The target is holo-[acyl-carrier-protein] synthase from Lachnospiraceae.

Target sequence: MILGIGIDTIEIARVLRACERSSHFVERTYTPEEIAQFEGHKVRKASDFAAKEAVAKAFRTGFYQCEPREIEVLRGELEEPYVRLYGKAKKIAKRLGITQIHISITNTKDEVTAFVVATDEKEAALQPLYDE

Starting nanobody, numbered sequentially rather than by an antibody scheme: QVQLVESGGGSVQAGGSLRLSCAASGSISDFITVGWYRQAPGKQRELVAAIILFLAPEYADFVKGRFTISRDNAKNTVYLQMNSLKPEDTAVYYCKASYDWNPLSESDEDYWGQGTQVTVSS

Co-folded model of the target and the binder:
Amino acid sequence: MILGIGIDTIEIARVLRACERSSHFVERTYTPEEIAQFEGHKVRKASDFAAKEAVAKAFRTGFYQCEPREIEVLRGELEEPYVRLYGKAKKIAKRLGITQIHISITNTKDEVTAFVVATDEKEAALQPLYDE
Amino acid sequence: QVQLVESGGGSVQAGGSLRLSCAASGSISDFITVGWYRQAPGKQRELVAAIILFLAPEYADFVKGRFTISRDNAKNTVYLQMNSLKPEDTAVYYCKASYDWNPLSESDEDYWGQGTQVTVSS
């Protein structure tokens, strides 16, 4: 069953400028693993942020009930995006019955769009959404 | 350390307009959240409007399109344009800057102004 849908489009330059101007933005928004995966892929700063926003919209919480760094966006061996949840974001997903998040990300040279479908599917995913 | 100083409060007749300013002694671009809050006598302080970085501004339900928050990073200033003022808008208005993503959270790292009085007469 689909439990939530989220979509977000954002200007790449806006996110890159925030990263340059604020260490607090970087520290409160990204995990160490995400930062490691930015090497050679600076657009991921913006695409990961758009994905975090899309997840928060699928939860219908925004960043009032969880922080962006609790919604971790990583790339697997085939460069496929996947999501891991921690802390309050994990608690929200459990409360809503969400067990999988499907994500698609695309960009132009100027903008990134992330689309998220949150489901209660019971089959094991290649990447678990959260530990437990 | 950043100091915030509000200005632009005062008395106005119902239906009138005021523009509040919050001048920061340093850069406001490092904060995640900047916002306006108000406290009427005998009431708890409540959110009026907030800017969370480059995201769309957020407004309390009671604003109903009457107020607009904005900021000018070059001037290190946050504004609240208040139109169609009502007597129930009478309060002390405070500016806050925070490193938290949630404008409703409280932290001892938050920076608050001393407040500016807004009084709206019938």
């Amino acid at each position: 069953m689909i439990l939530g849908i989220g979509i977000d489009t954002i200007e790449i330059a806006r996110v890159l400028r925030a990263c340059e101007r604020s260490s607090h933005f970087v520290e409160r928004t990204y995990t160490p693993e995400e930062i490691a995966q930015f090497e050679g892929h600076k657009v991921r700063k913006a695409s990961d942020f758009a994905a975090k926003e899309a997840v928060a919209k699928a939860f219908r919480t925004g960043f009032y009930q969880c922080e962006p760094r609790e919604i971790e966006v990583l790339r697997g061996e085939l460069e496929e995006p996947y999501v891991r949840l921690y802390g309050k974001a994990k608690k929200i997903a459990k409360r809503l019955g969400i067990t999988q998040i499907h994500i698609s990300i695309t960009n132009t040279k100027d903008e990134v769009t992330a689309f998220v479908v949150a489901t209660d599917e019971k089959e094991a995913a290649l990447q678990p959404l959260y530990d437990e | 350390q950043v100091q915030l100083v509000e200005s632009g409060g005062g008395s106005v007749q119902a239906g009138g307009s005021l523009r509040l300013s919050c001048a920061a002694s340093g850069s406001i671009s490092d904060f995640i959240t900047v916002g306006w809050y108000r406290q009427a006598p005998g009431k708890q302080r409540e959110l009026v409007a907030a800017i969370i970085l480059f995201l769309a501004p957020e407004y309390a339900d009671f604003v109903k399109g009457r107020f607009t928050i904005s900021r000018d990073n070059a001037k290190n200033t946050v504004y609240l344009q208040m139109n169609s003022l009502k007597p129930e808008d009478t309060a002390v208005y405070y500016c806050k800057a925070s490193y938290d993503w949630n404008p409703l959270s409280e932290s001892d790292e938050d920076y608050w102004g001393q407040g500016t009085q807004v009084t709206v007469s019938s």

All structures and binding outcomes here are computed predictions, not measurements.

## Candidate 1: L55R/W101Y/P103L

In the presence of L55R/W101Y/P103L, predicted binding appears about the same. R55, in the binder's CDR2, trades packing on target F49 for a salt bridge to target E53. In CDR3, Y101 hydrogen-bonds to target T29 but loses the tryptophan's contacts with target F25, F49 and F63, while position 103 shifts from target Y64 to F63. Gains and losses may cancel. The starting design remains the running best.

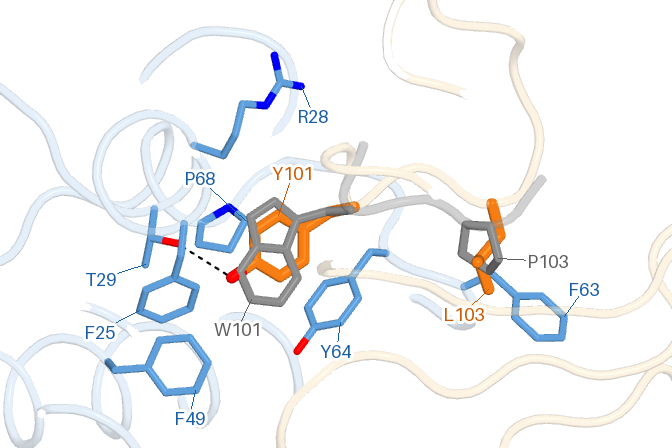
W101Y/P103L near target F25, R28, T29, F49, F63, Y64 and P68, with old side chains gray, new ones orange and target residues blue. Each close-up shows one of several predicted models, with close polar atoms joined by dashes; a bond that most other predictions lack is treated as absent in the text.

## Candidate 2: F54Y/Y99R

Per the model, F54Y/Y99R probably lowers affinity sharply, and it is discarded. Binder F54 normally sits among target I10, R14, V15, A18, F25 and F49, and binder Y99 rests on target H24. The variant cannot be placed reliably, so explanations are tentative: a hydroxyl may suit that largely nonpolar pocket poorly, or the new arginine may be repelled by target R28.

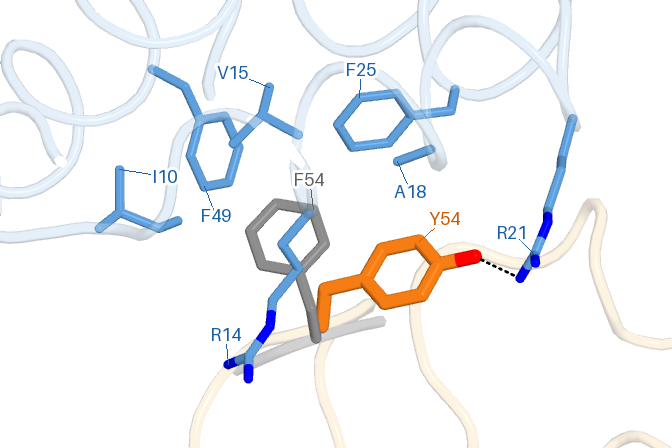
F54Y among target I10, R14, V15, A18, R21, F25 and F49.

## Candidate 3: L53F/L55A/E58D

For L53F/L55A/E58D, the computed verdict is unfavorable, so the running best stands. Binder F53 reaches target A18 as well as F25, and binder D58 preserves the contacts with target Y64. Alanine at 55, however, no longer reaches target F49. That lost packing could be the cost, though the three effects cannot be separated.

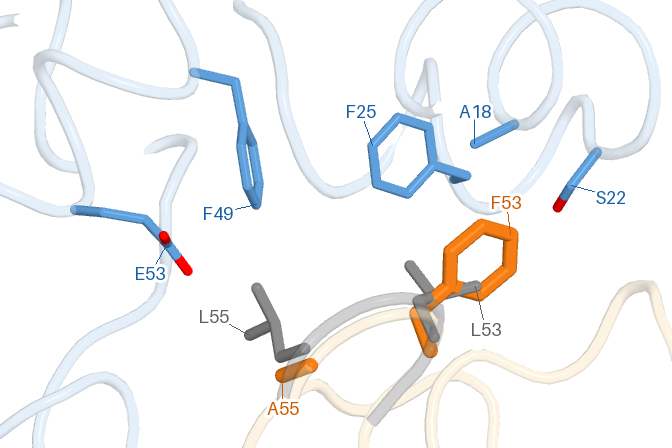
L53F/L55A with target A18, S22, F25, F49 and E53.

## Candidate 4: D30E/L55I/Y99F

The D30E/L55I/Y99F variant is expected to roughly match the affinity of the running best, and is not kept. In CDR1, binder E30 gives up side-chain hydrogen bonds to target S22 and H24, which suggests they matter little. Binder I55 leans on target F63 instead of F49, and binder F99 reproduces the tyrosine's contacts.

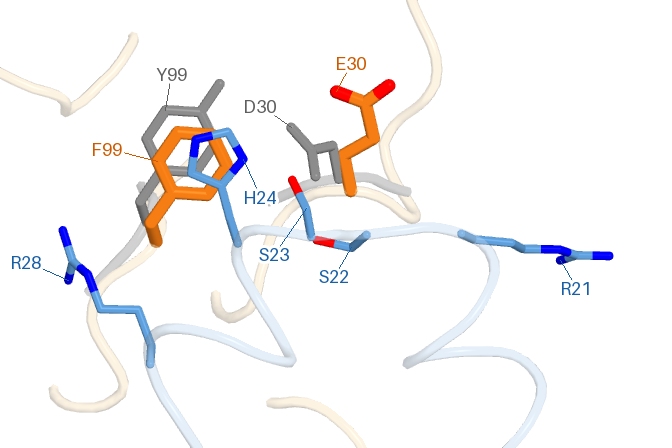
D30E/Y99F beside target R21, S22, S23, H24 and R28.

## Candidate 5: A56P/D108E

For A56P/D108E, the model returns essentially unaltered binding. Neither binder position makes lasting contact with the target before or after, which probably explains the result. Neither substitution is retained.

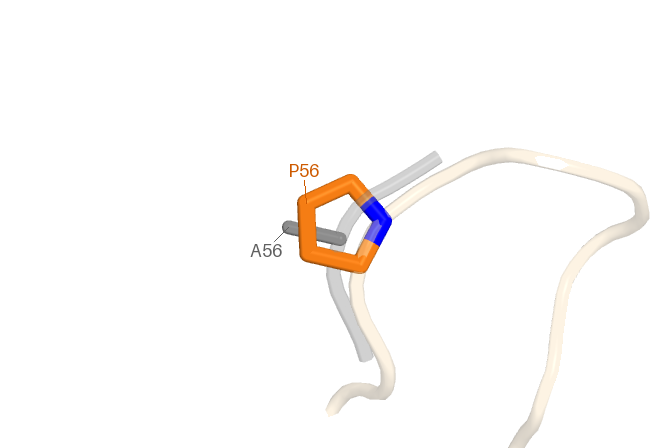
A56P, with no target residue close enough to draw.

## Candidate 6: D100N

With D100N, predicted affinity stays about where it was. Binder D100 forms a salt bridge with target R28 but also lies near the negatively charged target E67. Asparagine keeps a hydrogen bond to R28 and removes the charge, plausibly giving up an attraction and a repulsion together. The running best keeps D100.

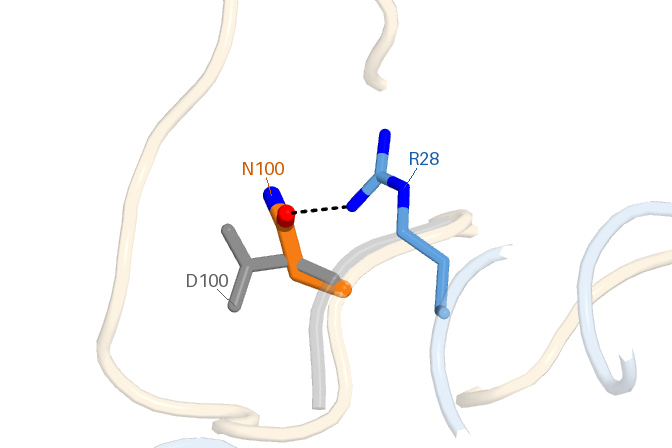
D100N next to target R28.

## Candidate 7: L53K

In the presence of L53K, modelled binding appears enhanced. Lysine lies against target F25 as leucine did, presumably using the hydrocarbon stretch beneath its charged tip. The contact changes occur elsewhere: binder S29 gains a hydrogen bond to target R21, binder W101 gains one to the backbone of target R28, and binder D30 loses its side-chain bonds to target S22 and H24. The benefit may therefore come from a small resettling of the loops. L53K enters the running best.

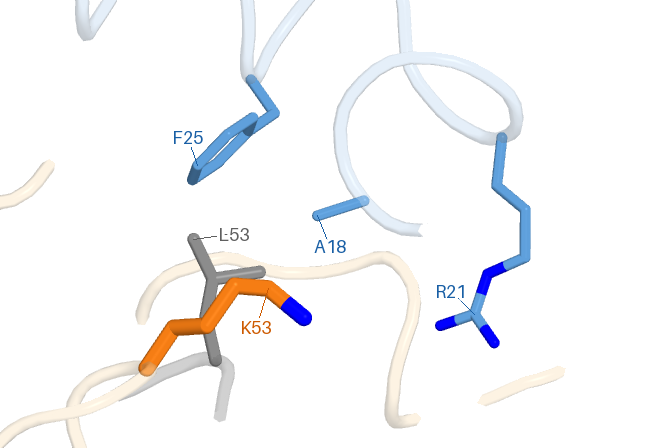
L53K with target A18, R21 and F25.

## Candidate 8: I32N/E109A

According to the model, I32N/E109A probably lowers affinity a great deal, and it is dropped. In the running best, binder I32 presses against target F25 and R28, and binder E109 forms a salt bridge with that arginine. Both replacements only graze the target, and binder Y99 and D100 also lose their bonds to R28. Poorer nonpolar packing, lost charge pairing or both could be responsible.

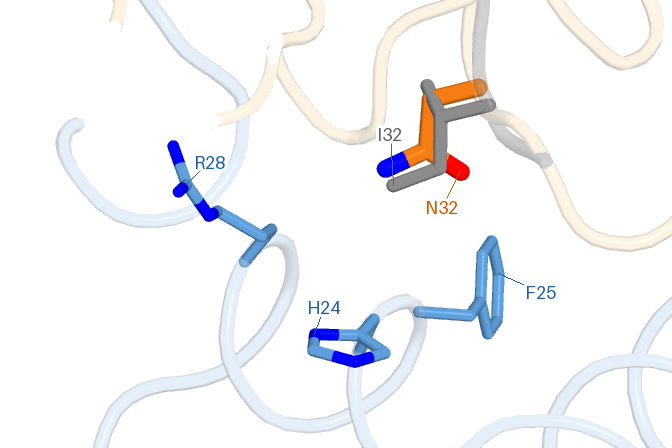
I32N near target H24, F25 and R28.

## Candidate 9: L55Y

Looking at L55Y, the predicted verdict is unfavorable. Binder L55 now rests on target E53; tyrosine keeps that contact, adds a hydrogen bond to it and reaches target F63. These added contacts do not explain the decline, although a bulky, rigid ring may be awkward to accommodate here. Leucine stays.

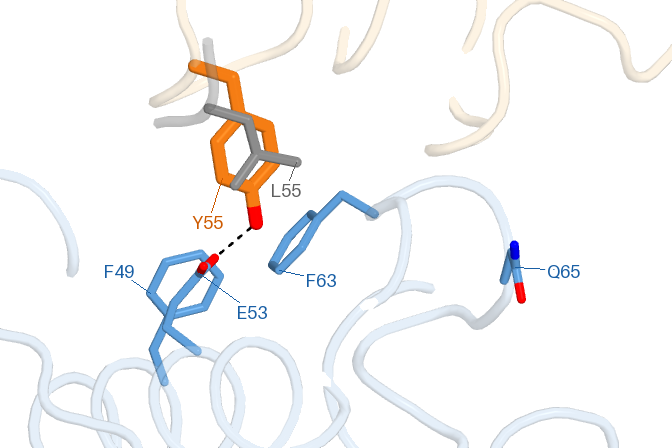
L55Y among target F49, E53, F63 and Q65.

## Candidate 10: L55R/E58K

The L55R/E58K variant is predicted to gain affinity and becomes the running best. Where leucine merely touched target E53, binder R55 forms a salt bridge, and it also lies on target F63 and hydrogen-bonds to its backbone. Binder K58 reaches target Y64, which E58 no longer contacts steadily. Pairing opposite charges is a plausible benefit, but R55 was also present in the neutral candidate 1, and neither substitution is tested alone.

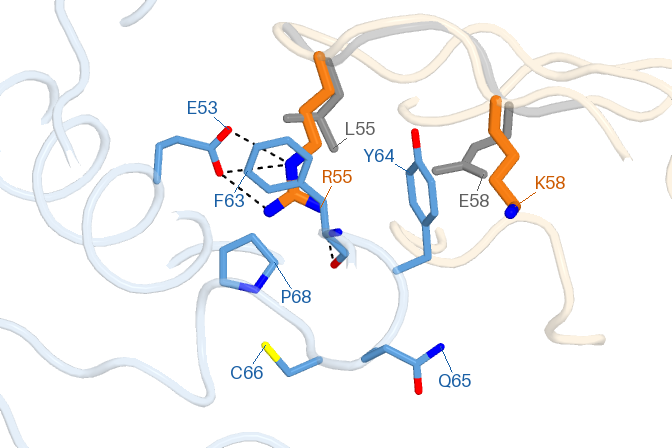
L55R/E58K with target E53, F63, Y64, Q65, C66 and P68.

## Candidate 11: W101L

The model's output for W101L is severely impaired binding. Binder W101 spans target F25, R28, T29, F49 and P68, with hydrogen bonds to T29 and the R28 backbone. The leucine variant has no dependable pose, probably because a smaller side chain with no hydrogen-bond donor cannot replace the broad indole ring. Tryptophan is retained.

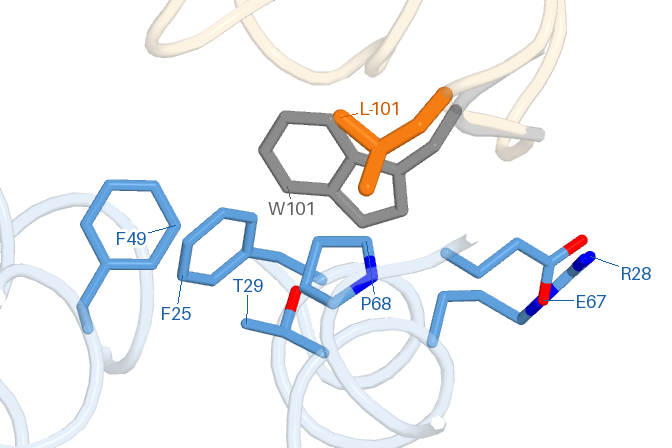
W101L laid onto the earlier design's pose, with target F25, R28, T29, F49, E67 and P68.

## Candidate 12: I32L/Y99L

With I32L/Y99L, computed affinity falls steeply, and the pair is rejected. Binder L32 still meets target F25 and R28, and binder L99 still meets target H24. Target R28 even gains a hydrogen bond to the L99 backbone and a salt bridge to binder E109. The contacts leave the loss unexplained; isoleucine's branching at 32 or an aromatic ring at 99 may matter.

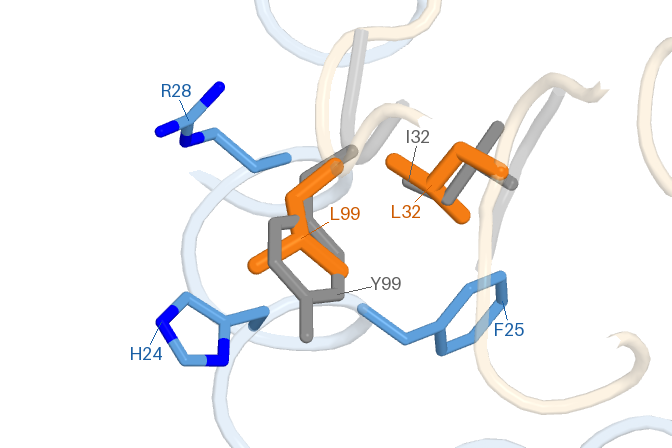
I32L/Y99L beside target H24, F25 and R28.

## Candidate 13: L104F

In the presence of L104F, predicted binding appears largely unaffected. Binder L104 has no stable target contact in the running best, whereas phenylalanine reaches target Y64. That extra contact seems to be worth little on its own, and the running best is unchanged.

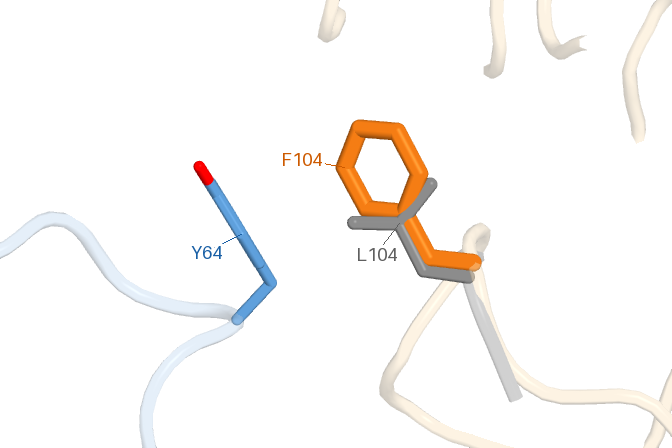
L104F next to target Y64.

## Candidate 14: I52V/D100S/L104F

Per the model, I52V/D100S/L104F probably boosts affinity, and all three substitutions are carried forward. Binder V52 stays against target Y64, joined by binder F104 and R55, though R55 loses its bond to the target F63 backbone. Binder S100 only brushes target R28 and E67, shedding both the salt bridge and the like-charge pairing. Relieved repulsion and fuller packing around Y64 may cooperate. Since L104F and the earlier charge removal by D100N were each neutral alone, no single substitution can take the credit.

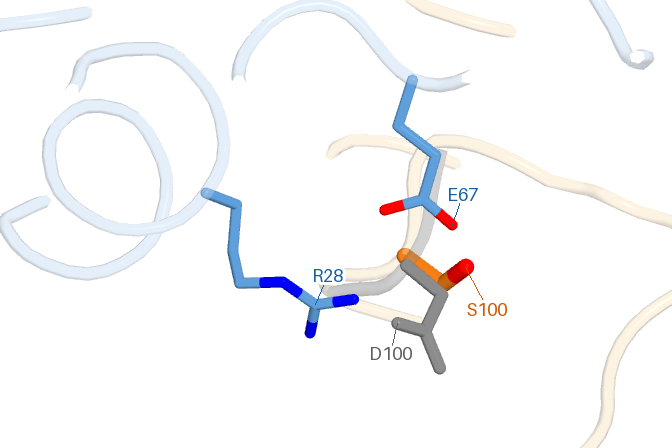
D100S near target R28 and E67.

## Candidate 15: Y99F

For Y99F, the modelled verdict is neutral. Either ring rests on target H24, suggesting that the hydroxyl contributes little. The binder keeps Y99.

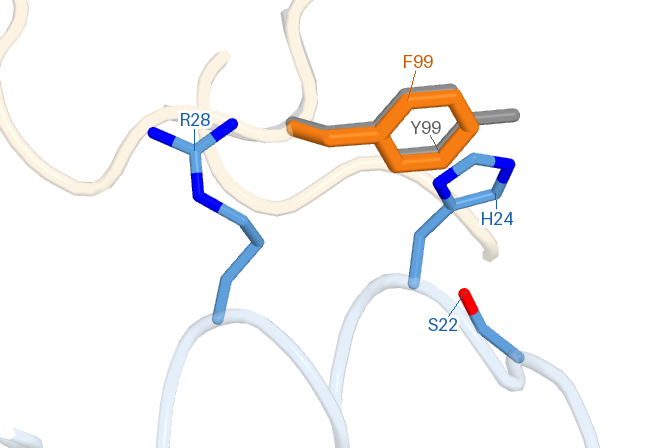
Y99F with target S22, H24 and R28.

## Candidate 16: E109D

The E109D variant is expected to keep about the same affinity, and is not adopted. Binder E109 now makes only glancing contact with target R28, as does the shorter aspartate, so there is probably little to lose or gain.

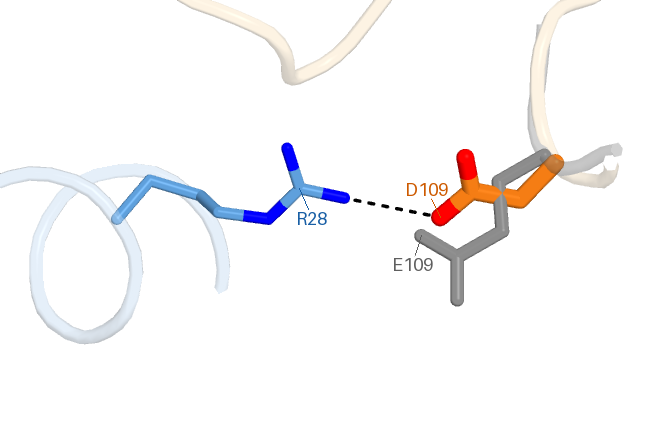
E109D near target R28.

## Candidate 17: W101F/P103L

For W101F/P103L, the model predicts impaired binding, and neither substitution is kept. Binder F101 retains target F25, R28 and P68 but loses T29 and F49. Binder L103 stays on target Y64, and several new hydrogen bonds form along that target loop. They apparently fail to compensate for the smaller ring, although losing proline's rigidity could also contribute.

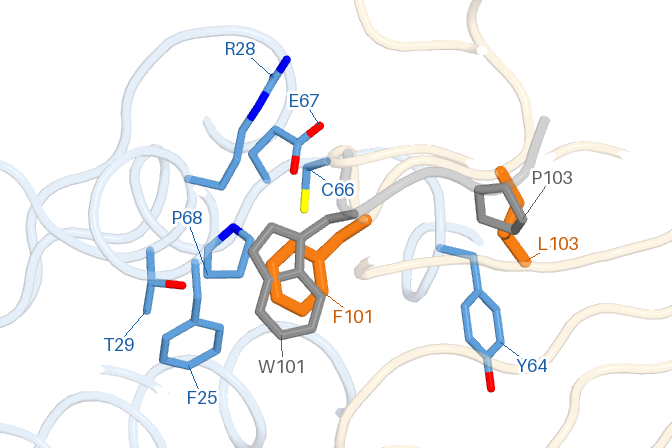
W101F/P103L among target F25, R28, T29, Y64, C66, E67 and P68.

## The overall best

Candidate 14 is the best design, carrying I52V/L53K/L55R/E58K/D100S/L104F, and is predicted to bind far better than the starting nanobody.

Its sequence: QVQLVESGGGSVQAGGSLRLSCAASGSISDFITVGWYRQAPGKQRELVAAIVKFRAPKYADFVKGRFTISRDNAKNTVYLQMNSLKPEDTAVYYCKASYSWNPFSESDEDYWGQGTQVTVSS

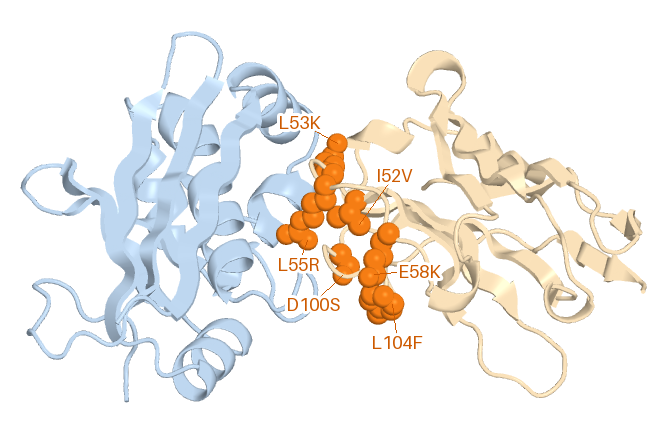
The whole final complex, with the target pale blue, the binder pale orange and side chains that differ from the start as orange spheres.

## What this target wants

The predictions favor two aromatic anchors on the binder. F54 fills the pocket formed by target I10, R14, V15, A18, F25 and F49, while W101 covers target F25, R28, T29, F49 and P68. Around them, the favored binder has isoleucine at 32 and lysine at 53 against target F25, and tyrosine or phenylalanine at 99 against target H24. Its polar S27, S29 and D30 engage target R21.

Elsewhere, the predictions favor binder R55 paired with target E53, a small uncharged serine at binder position 100, and binder V52, K58, P103 and F104 gathered around target Y64. The substitutions here improve predicted binding in groups, so their individual shares are uncertain.

The predictions argue most directly against leucine at binder position 101 and tyrosine at 55. Smaller aromatics at 101 bring no gain in the combinations tried. F54Y/Y99R, I32N/E109A and I32L/Y99L all carry large predicted losses, so added polarity at 54, replacement of I32 and loss of the ring at 99 deserve caution, even though none is tested alone.